Substitutions in a minibinder against Penitrem biosynthesis cluster 1 protein I

The binder covers a largely nonpolar patch of strands and loops, bordered by a helix with several polar side chains, on Penitrem biosynthesis cluster 1 protein I from Penicillium. All structures and outcomes here are computed, and none reflects a measured affinity.

Target sequence: MSSFKSQCEIIIDKPAHVVYDFVTTVSNWIGIHPACKGIEGDDGLDKEATVGLRFTETIDVRGWVFQCHWEVRKMVKDQYFEFSLPTDFILPPVYNTIITYIFDPIGDNKTRFIRTMINCTNADATPEQKADFADTDMHTDYLNAVKARLEMS

Starting minibinder, 67 residues: RSLAEQARILLKEAEDVGLIAGMASQLVESLISLGDSPDPRNRRHVEGPLRSFIRQAREKLAAYRAQ

In silico complex, binder last:
């Protein structure tokens, strides 16, 4: 079993609690993340997420539409937000994907907004697969879209 | 033919003509792997996603051939 980590970050000219509140309200992703076409799931998608919240993200990956099923794993108010595949996989023969967001304050008015992705696989990855796991361009685009949205208000 | 077998054939066809690669191919390979799982709960979990990929691949391959 192998795992592959990628990470990207930006500075947003807003306090950490503002960035955290926006990102942890998962319905806000619609129309902001370039790949996110929709969010469906339990009640509570229009407010701060809670641990155990399950939702399905409809994503577009290079012209191909997929559904990702997520469950919120850990939250630390204004600091940390983590979600991954649901816990009801009994035999996860393929892999897990873990997304974490960190909201590090820089003084009173700026945030170092960090996204980490870990892809877990059961098979050896090809060089192409490893390069694709390391590619953060789309994820950096998401972070910049959040920045643009929050700094406009 | 199982959903996983149908998807595997279409994945190879789409890869051969450059319609799919990278992360999108990896996501489909993961679905196929679960669709081949000996555990029927895993196979059932990915039926929807596999049918969706098969439909998209047939549509995109048909469009590719028409241009």
């Amino acid at each position: 079993m192998s795992s592959f980590k990628s990470q990207c970050e930006i500075i947003i000219d807003k306090p950490a609690h503002v960035v955290y509140d926006f990102v942890t309200t998962v319905s806000n992703w619609i129309g902001i993340h370039p790949a996110c076409k929709g969010i469906e799931g339990d009640d509570g998608l229009d407010k701060e997420a809670t641990v155990g919240l399950r939702f399905t993200e409809t994503i577009d990956v290079r012209g191909w539409v997929f559904q990702c099923h997520w469950e919120v794993r850990k939250m630390v108010k204004d600091q940390y937000f983590e979600f991954s595949l649901p816990t009801d996989f009994i035999l996860p023969p393929v892999y897990n994907t873990i997304i974490t967001y960190i909201f590090d304050p820089i003084g009173d008015n700026k945030t170092r907004f960090i996204r980490t992705m870990i892809n877990c696989t059961n098979a050896d990855a090809t060089p192409e697969q490893k390069a694709d796991f390391a590619d953060t361009d789309m994820h950096t685009d998401y972070l910049n879209a959040v920045k643009a949205r929050l700094e406009m208000s | 033919r199982s959903l996983a077998e149908q998807a595997r054939i279409l994945l190879k066809e789409a890869e051969d003509v450059g319609l799919i690669a990278g992360m999108a191919s990896q996501l489909v390979e993961s679905l196929i792997s679960l669709g081949d799982s000996p555990d029927p709960r895993n196979r059932r979990h990915v039926e929807g996603p596999l049918r969706s990929f098969i439909r998209q691949a047939r549509e995109k391959l048909a469009a590719y051939r028409a241009q």

Each mutant is made from, and compared with, the best binder so far, called the incumbent.

Problem: What does S30D/L34I/Q56G/K60E do to the starting design?

Solution: It is predicted to impair binding severely, and no reliable pose emerges. Originally, binder Ser30 and Leu34 lie against target Tyr95, Phe89 and Val94, while Gln56 and Lys60 in helix 3 flank target Trp64 and hydrogen-bond to nearby backbone. Glycine cannot supply glutamine's side-chain bond, but no single substitution can be blamed.

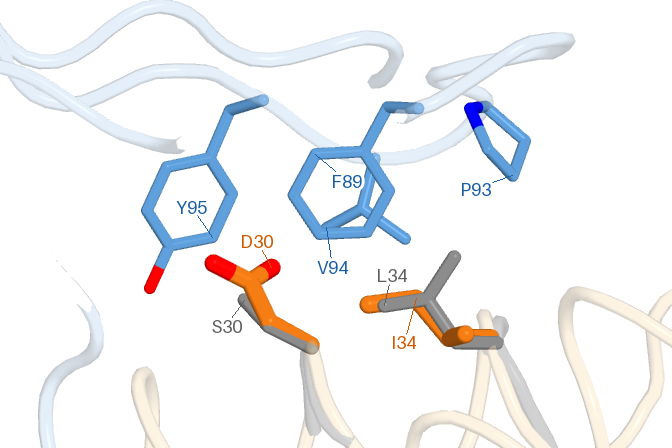
S30D/L34I laid onto the earlier pose near target Phe89, Val94 and Tyr95, with old side chains gray, new ones orange and target residues blue. Only one of the repeated predictions is pictured each time, with dashes for its possible hydrogen bonds; only those that persist from model to model count as bonds in the text.

Problem: How does S30N fare?

Solution: The modelled interface is about as good as before. In helix 2, serine rests on target Tyr95, whereas asparagine only grazes Tyr95 and Thr121. The incumbent stays.

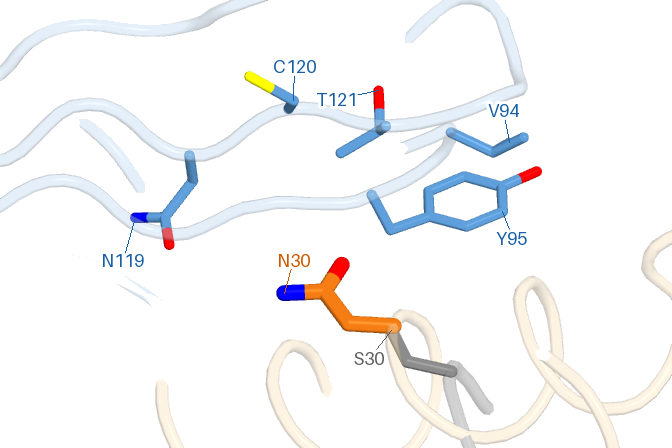
S30N beside target Tyr95 and Thr121.

Problem: Does E29Q matter?

Solution: It is predicted to be harmless, with no gain worth keeping. Both side chains merely brush target Gln129 from helix 2, so the charge seems unimportant here.

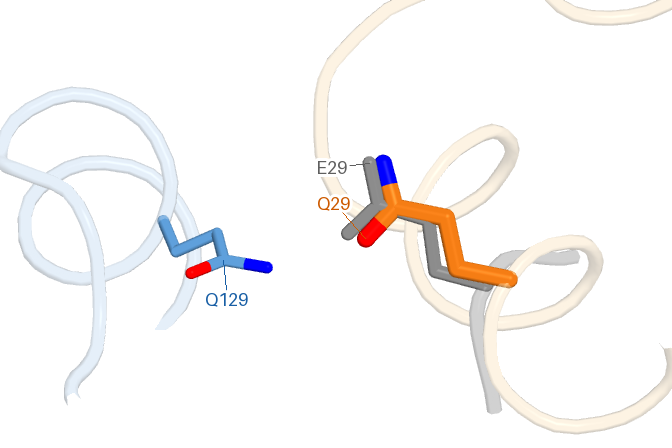
E29Q beside target Gln129.

Problem: What follows from I20Y?

Solution: The modelled interface deteriorates sharply. Ile20, in the binder's first loop, sits against target Trp64, and the mutant cannot be placed with confidence. A larger, hydroxyl-bearing ring probably does not fit there.

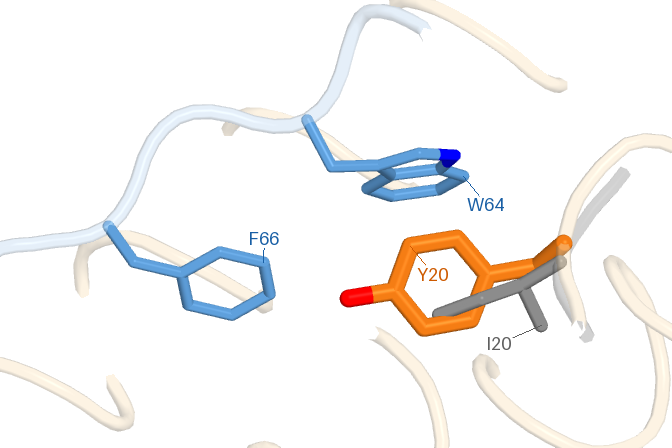
I20Y near target Trp64 and Phe66.

Problem: What is the effect of L34V?

Solution: Predicted binding hardly changes, and leucine stays. The shorter side chain in helix 2 trades target Phe89 and Val94 for Leu91, apparently an even exchange of nonpolar contacts.

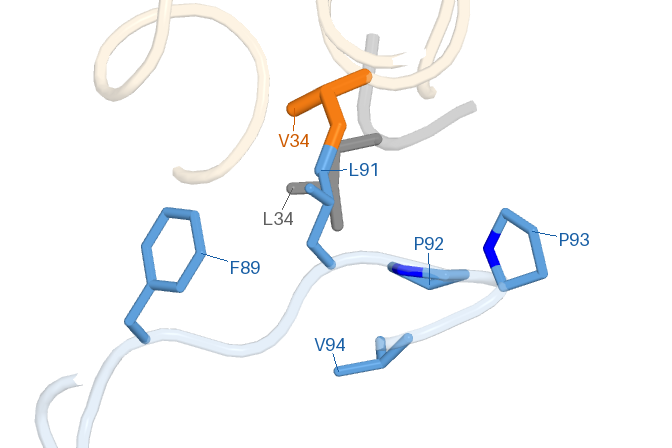
L34V near target Phe89, Leu91 and Val94.

Problem: How does I20V/S30A/S33W/K60Q compare?

Solution: It is predicted to be very harmful, leaving no dependable pose. The set alters binder Ile20 and Lys60, both against target Trp64, trims the side chain on target Tyr95 and adds a bulky ring where serine skims target Val94. Their effects cannot be separated.

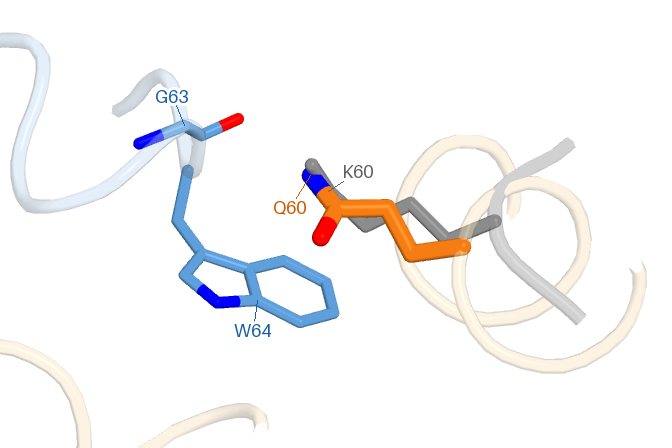
K60Q near target Gly63 and Trp64.

Problem: What happens with L19M/I20W/R41M/H45Y?

Solution: This mutant is predicted to impair binding, and its placement is uncertain. In the incumbent, Leu19 hydrogen-bonds through its backbone to target Trp64, and Arg41 and His45 in helix 3 meet target Ile90 and Phe89. Tryptophan at binder position 20 may crowd the site, as suspected for tyrosine, but is not tested alone.

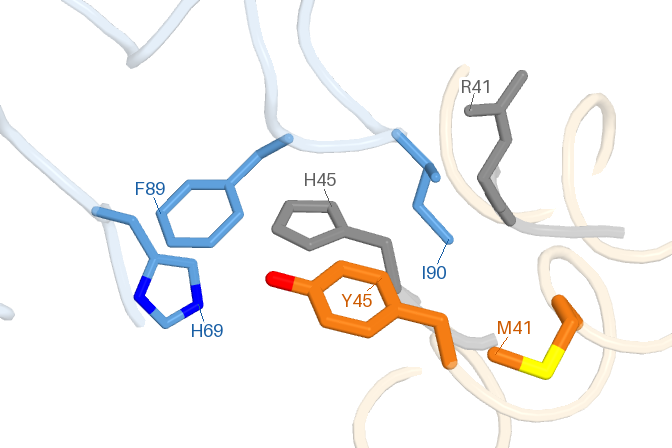
H45Y/R41M near target His69, Phe89 and Ile90.

Problem: What does Q26F do?

Solution: It is predicted to improve binding, and this mutant becomes the incumbent. Glutamine in helix 2 lies against target Gln129 and Phe133; phenylalanine keeps both and reaches Phe4 and Thr121. The ring plausibly suits this partly aromatic surface better than an amide. Binder Met23 also gains target Phe133, while binder Leu34 loses target Val94.

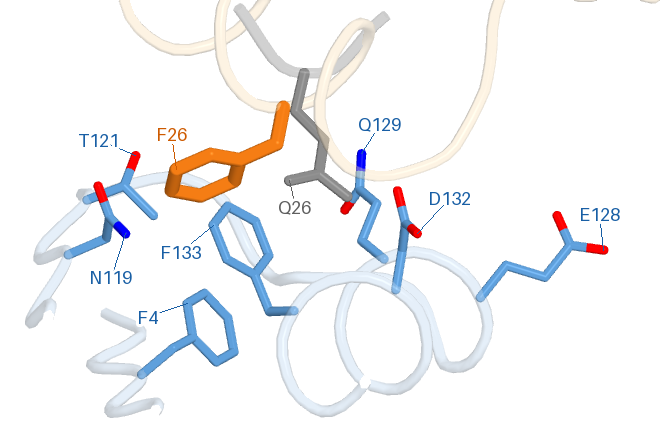
Q26F among target Phe4, Thr121, Gln129 and Phe133.

Problem: How does L19Y/M23I/F26Y/N42F fare?

Solution: The modelled interface deteriorates greatly, with no trustworthy pose. Binder Met23 normally reaches target Val61, Phe133 and Met138, which branched isoleucine may fail to do. The hydroxyl added to binder Phe26, or the new rings near target Trp64 and Leu91, could equally be responsible.

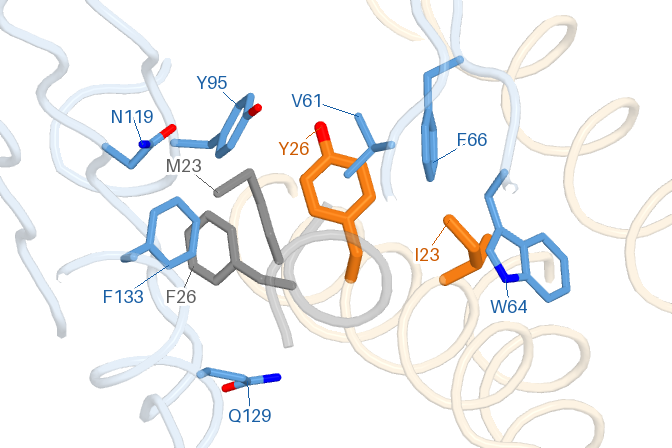
F26Y/M23I laid onto the earlier pose near target Val61, Tyr95 and Phe133.

Problem: Does H45I make a difference?

Solution: It is predicted to be neutral and is not kept. Isoleucine retains histidine's contact with target Phe89 and adds Ile90. Elsewhere, binder Leu34 regains target Val94 and binder Leu31 loses target Phe66, so the changes may cancel.

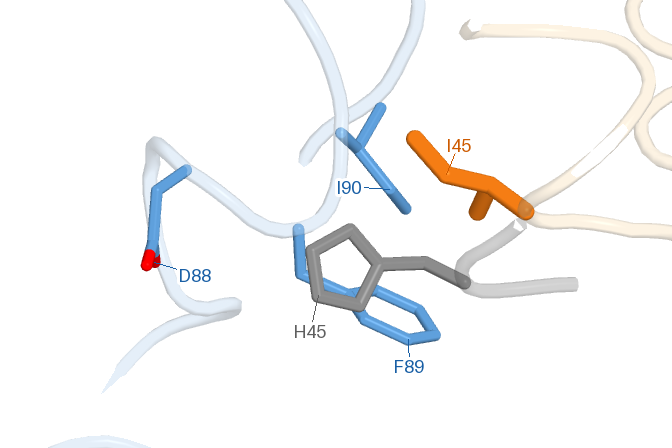
H45I beside target Phe89 and Ile90.

Problem: What comes of S25Y/V28A/E29Q/S30N?

Solution: The modelled interface improves greatly, and all four helix 2 substitutions pass into the new incumbent. Binder Ser25 and Glu29 give up hydrogen bonds to target Gln129; Tyr25 leans on it instead, and Gln29 just grazes target Val94. Binder Ala28 keeps valine's contact with target Phe66. Binder Asn30 touches target Pro93 as well as Tyr95 and hydrogen-bonds to the backbone of Val94 and Tyr95.

Elsewhere, binder Glu15 gains a hydrogen bond to target Gln129 and binder Ala21 settles on target Glu128 and Gln129, although some contacts lapse, including binder Phe26 with target Phe4. S30N and E29Q are each neutral in the starting design, so the surrounding substitutions appear to matter.

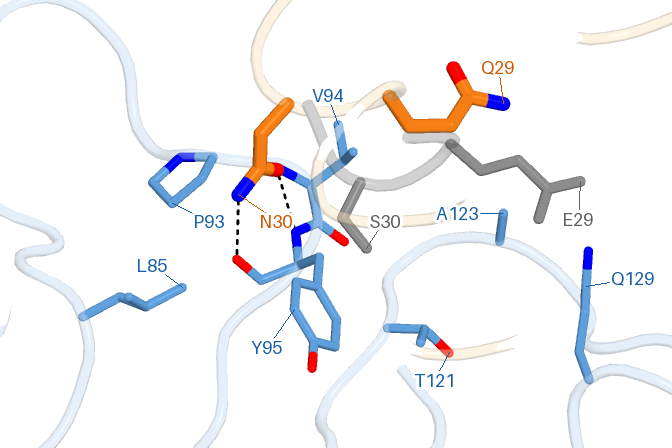
S30N/E29Q near target Pro93, Val94, Tyr95 and Gln129.

Problem: What does the reversal N30S do?

Solution: It is predicted to be very harmful. Serine scarcely reaches target Val94 and Tyr95, the backbone hydrogen bonds vanish, and binder Glu15 and Ala21 lose the target helix. Asparagine thus matters in this incumbent, probably because its amide is now placed to make bonds that it does not make in the starting design.

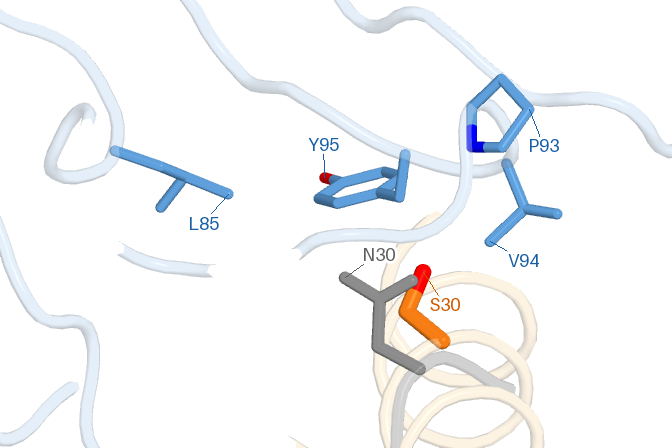
N30S near target Pro93, Val94 and Tyr95.

Problem: How does F26N compare?

Solution: Predicted binding falls steeply. Phenylalanine spans target Tyr95, Thr121, Gln129 and Phe133, whereas asparagine keeps only Phe133. Together with the glutamine comparison, this suggests that the site prefers a large nonpolar ring to an amide.

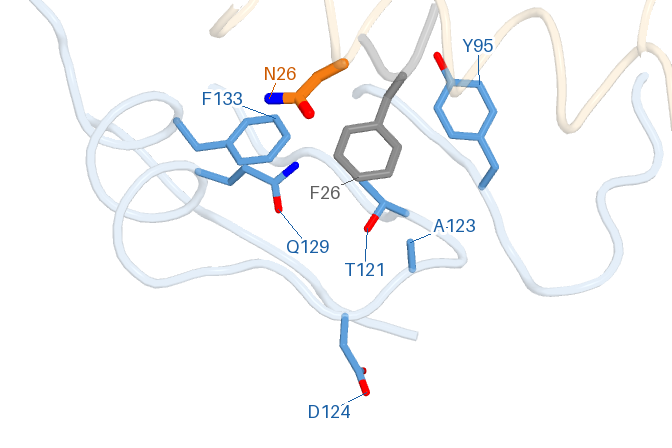
F26N among target Tyr95, Thr121, Gln129 and Phe133.

Problem: What is the effect of Q56Y?

Solution: The modelled interface deteriorates markedly. Tyrosine still touches target Val65 but loses glutamine's hydrogen bond to its backbone and the contact with Trp64. A new bond from binder His45 to target His69 does not compensate. The flexible amide seems better matched to this strand.

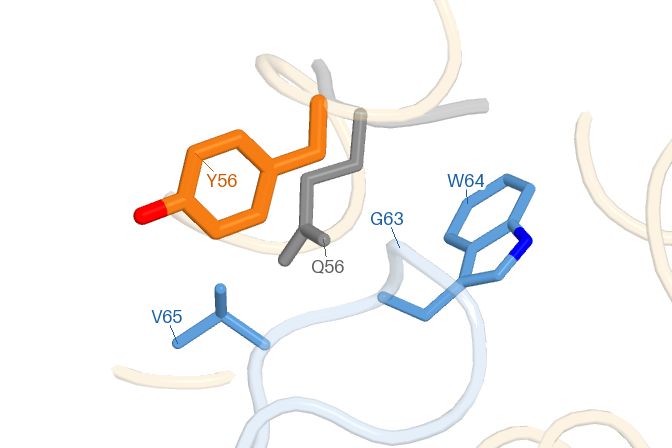
Q56Y beside target Trp64 and Val65.

Problem: What happens with L19A/F26Y/A28R/N42M?

Solution: It is predicted to impair binding heavily, and no convincing pose remains. Arginine brings bulk and charge where binder Ala28 meets target Phe66, a plausible mismatch. However, the other substitutions alter residues that contact target Trp64, Phe133 and Ile90, so the cause stays open.

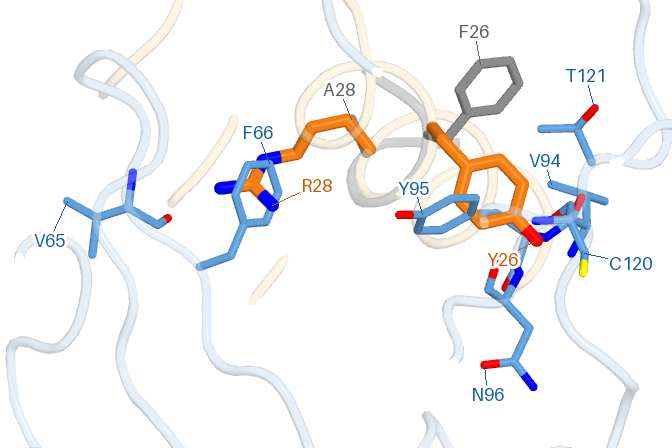
F26Y/A28R laid onto the earlier pose near target Phe66, Tyr95 and Thr121.

Problem: Does G22S matter?

Solution: It is predicted to be strongly harmful. The binder's loop glycine only skims target Gln129, Asp132 and Phe133. Serine adds a hydrogen bond to Asp132, but binder Ala21 loses target Glu128 and Gln129, and binder Met23 loses target Tyr95. The loop may need glycine's small size or backbone freedom.

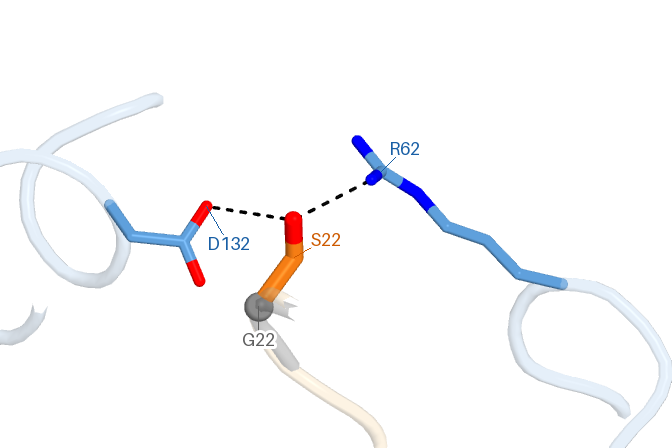
G22S near target Arg62 and Asp132, with the old binder laid onto the new pose.

Problem: What follows from S33N?

Solution: Predicted binding holds about level, and serine stays. Asparagine turns a glancing contact with target Val94 into a closer one, while binder Tyr25 slips off target Gln129, perhaps offsetting it.

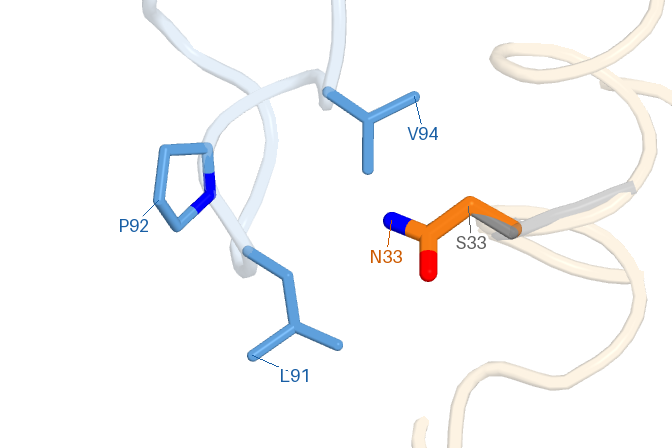
S33N near target Leu91, Pro92 and Val94.

Problem: How does L27F fare?

Solution: The modelled interface deteriorates badly. Leucine in helix 2 nestles against target Phe66, Cys68 and Tyr95; phenylalanine exchanges Tyr95 for Ile59, and the pose shifts. Binder Ala21 and Met23 also lose contacts, suggesting that the ring fits only by displacing the binder.

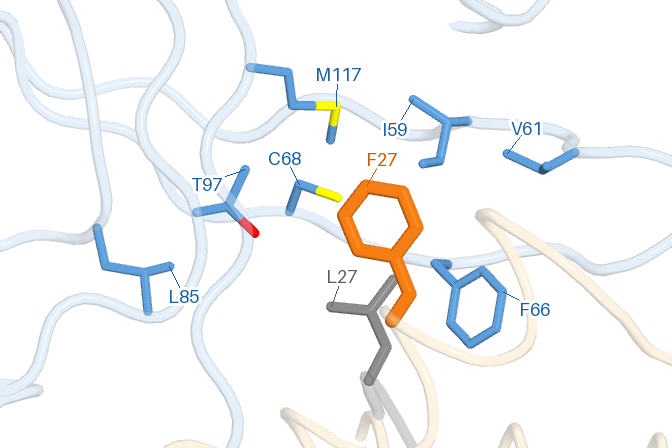
L27F among target Ile59, Phe66 and Cys68.

The best design overall carries S25Y/Q26F/V28A/E29Q/S30N. It is predicted to bind far better than the start, and its interface is modelled with confidence.

Final sequence: RSLAEQARILLKEAEDVGLIAGMAYFLAQNLISLGDSPDPRNRRHVEGPLRSFIRQAREKLAAYRAQ

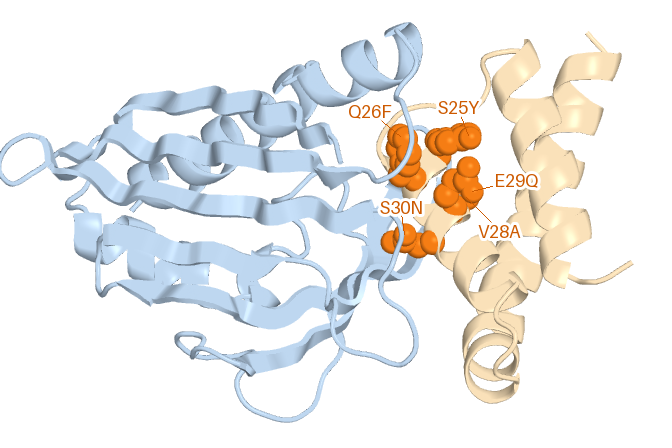
The final complex, with the target pale blue, the binder pale orange and side chains that differ from the start as orange spheres.

Against this target, the predictions favor a binder whose helix 2 offers a nonpolar aromatic ring at position 26, between target Tyr95 and Phe133, and an asparagine at 30 placed to hydrogen-bond to the backbone of target Val94 and Tyr95. That asparagine helps in the company of binder Tyr25, Phe26, Ala28 and Gln29. Binder Met23 and Leu27 cover the nonpolar strands, with leucine preferred to phenylalanine at 27. Around target Trp64, the models favor keeping binder Ile20 and the backbone-bonding Gln56, supported by Phe53 and Lys60.

The predictions disfavor large rings at binder positions 20, 27 and 56, an amide at 26, and even a serine in place of Gly22. Binder positions 29, 33, 34 and 45 tolerate the single substitutions tried, with no clear predicted gain.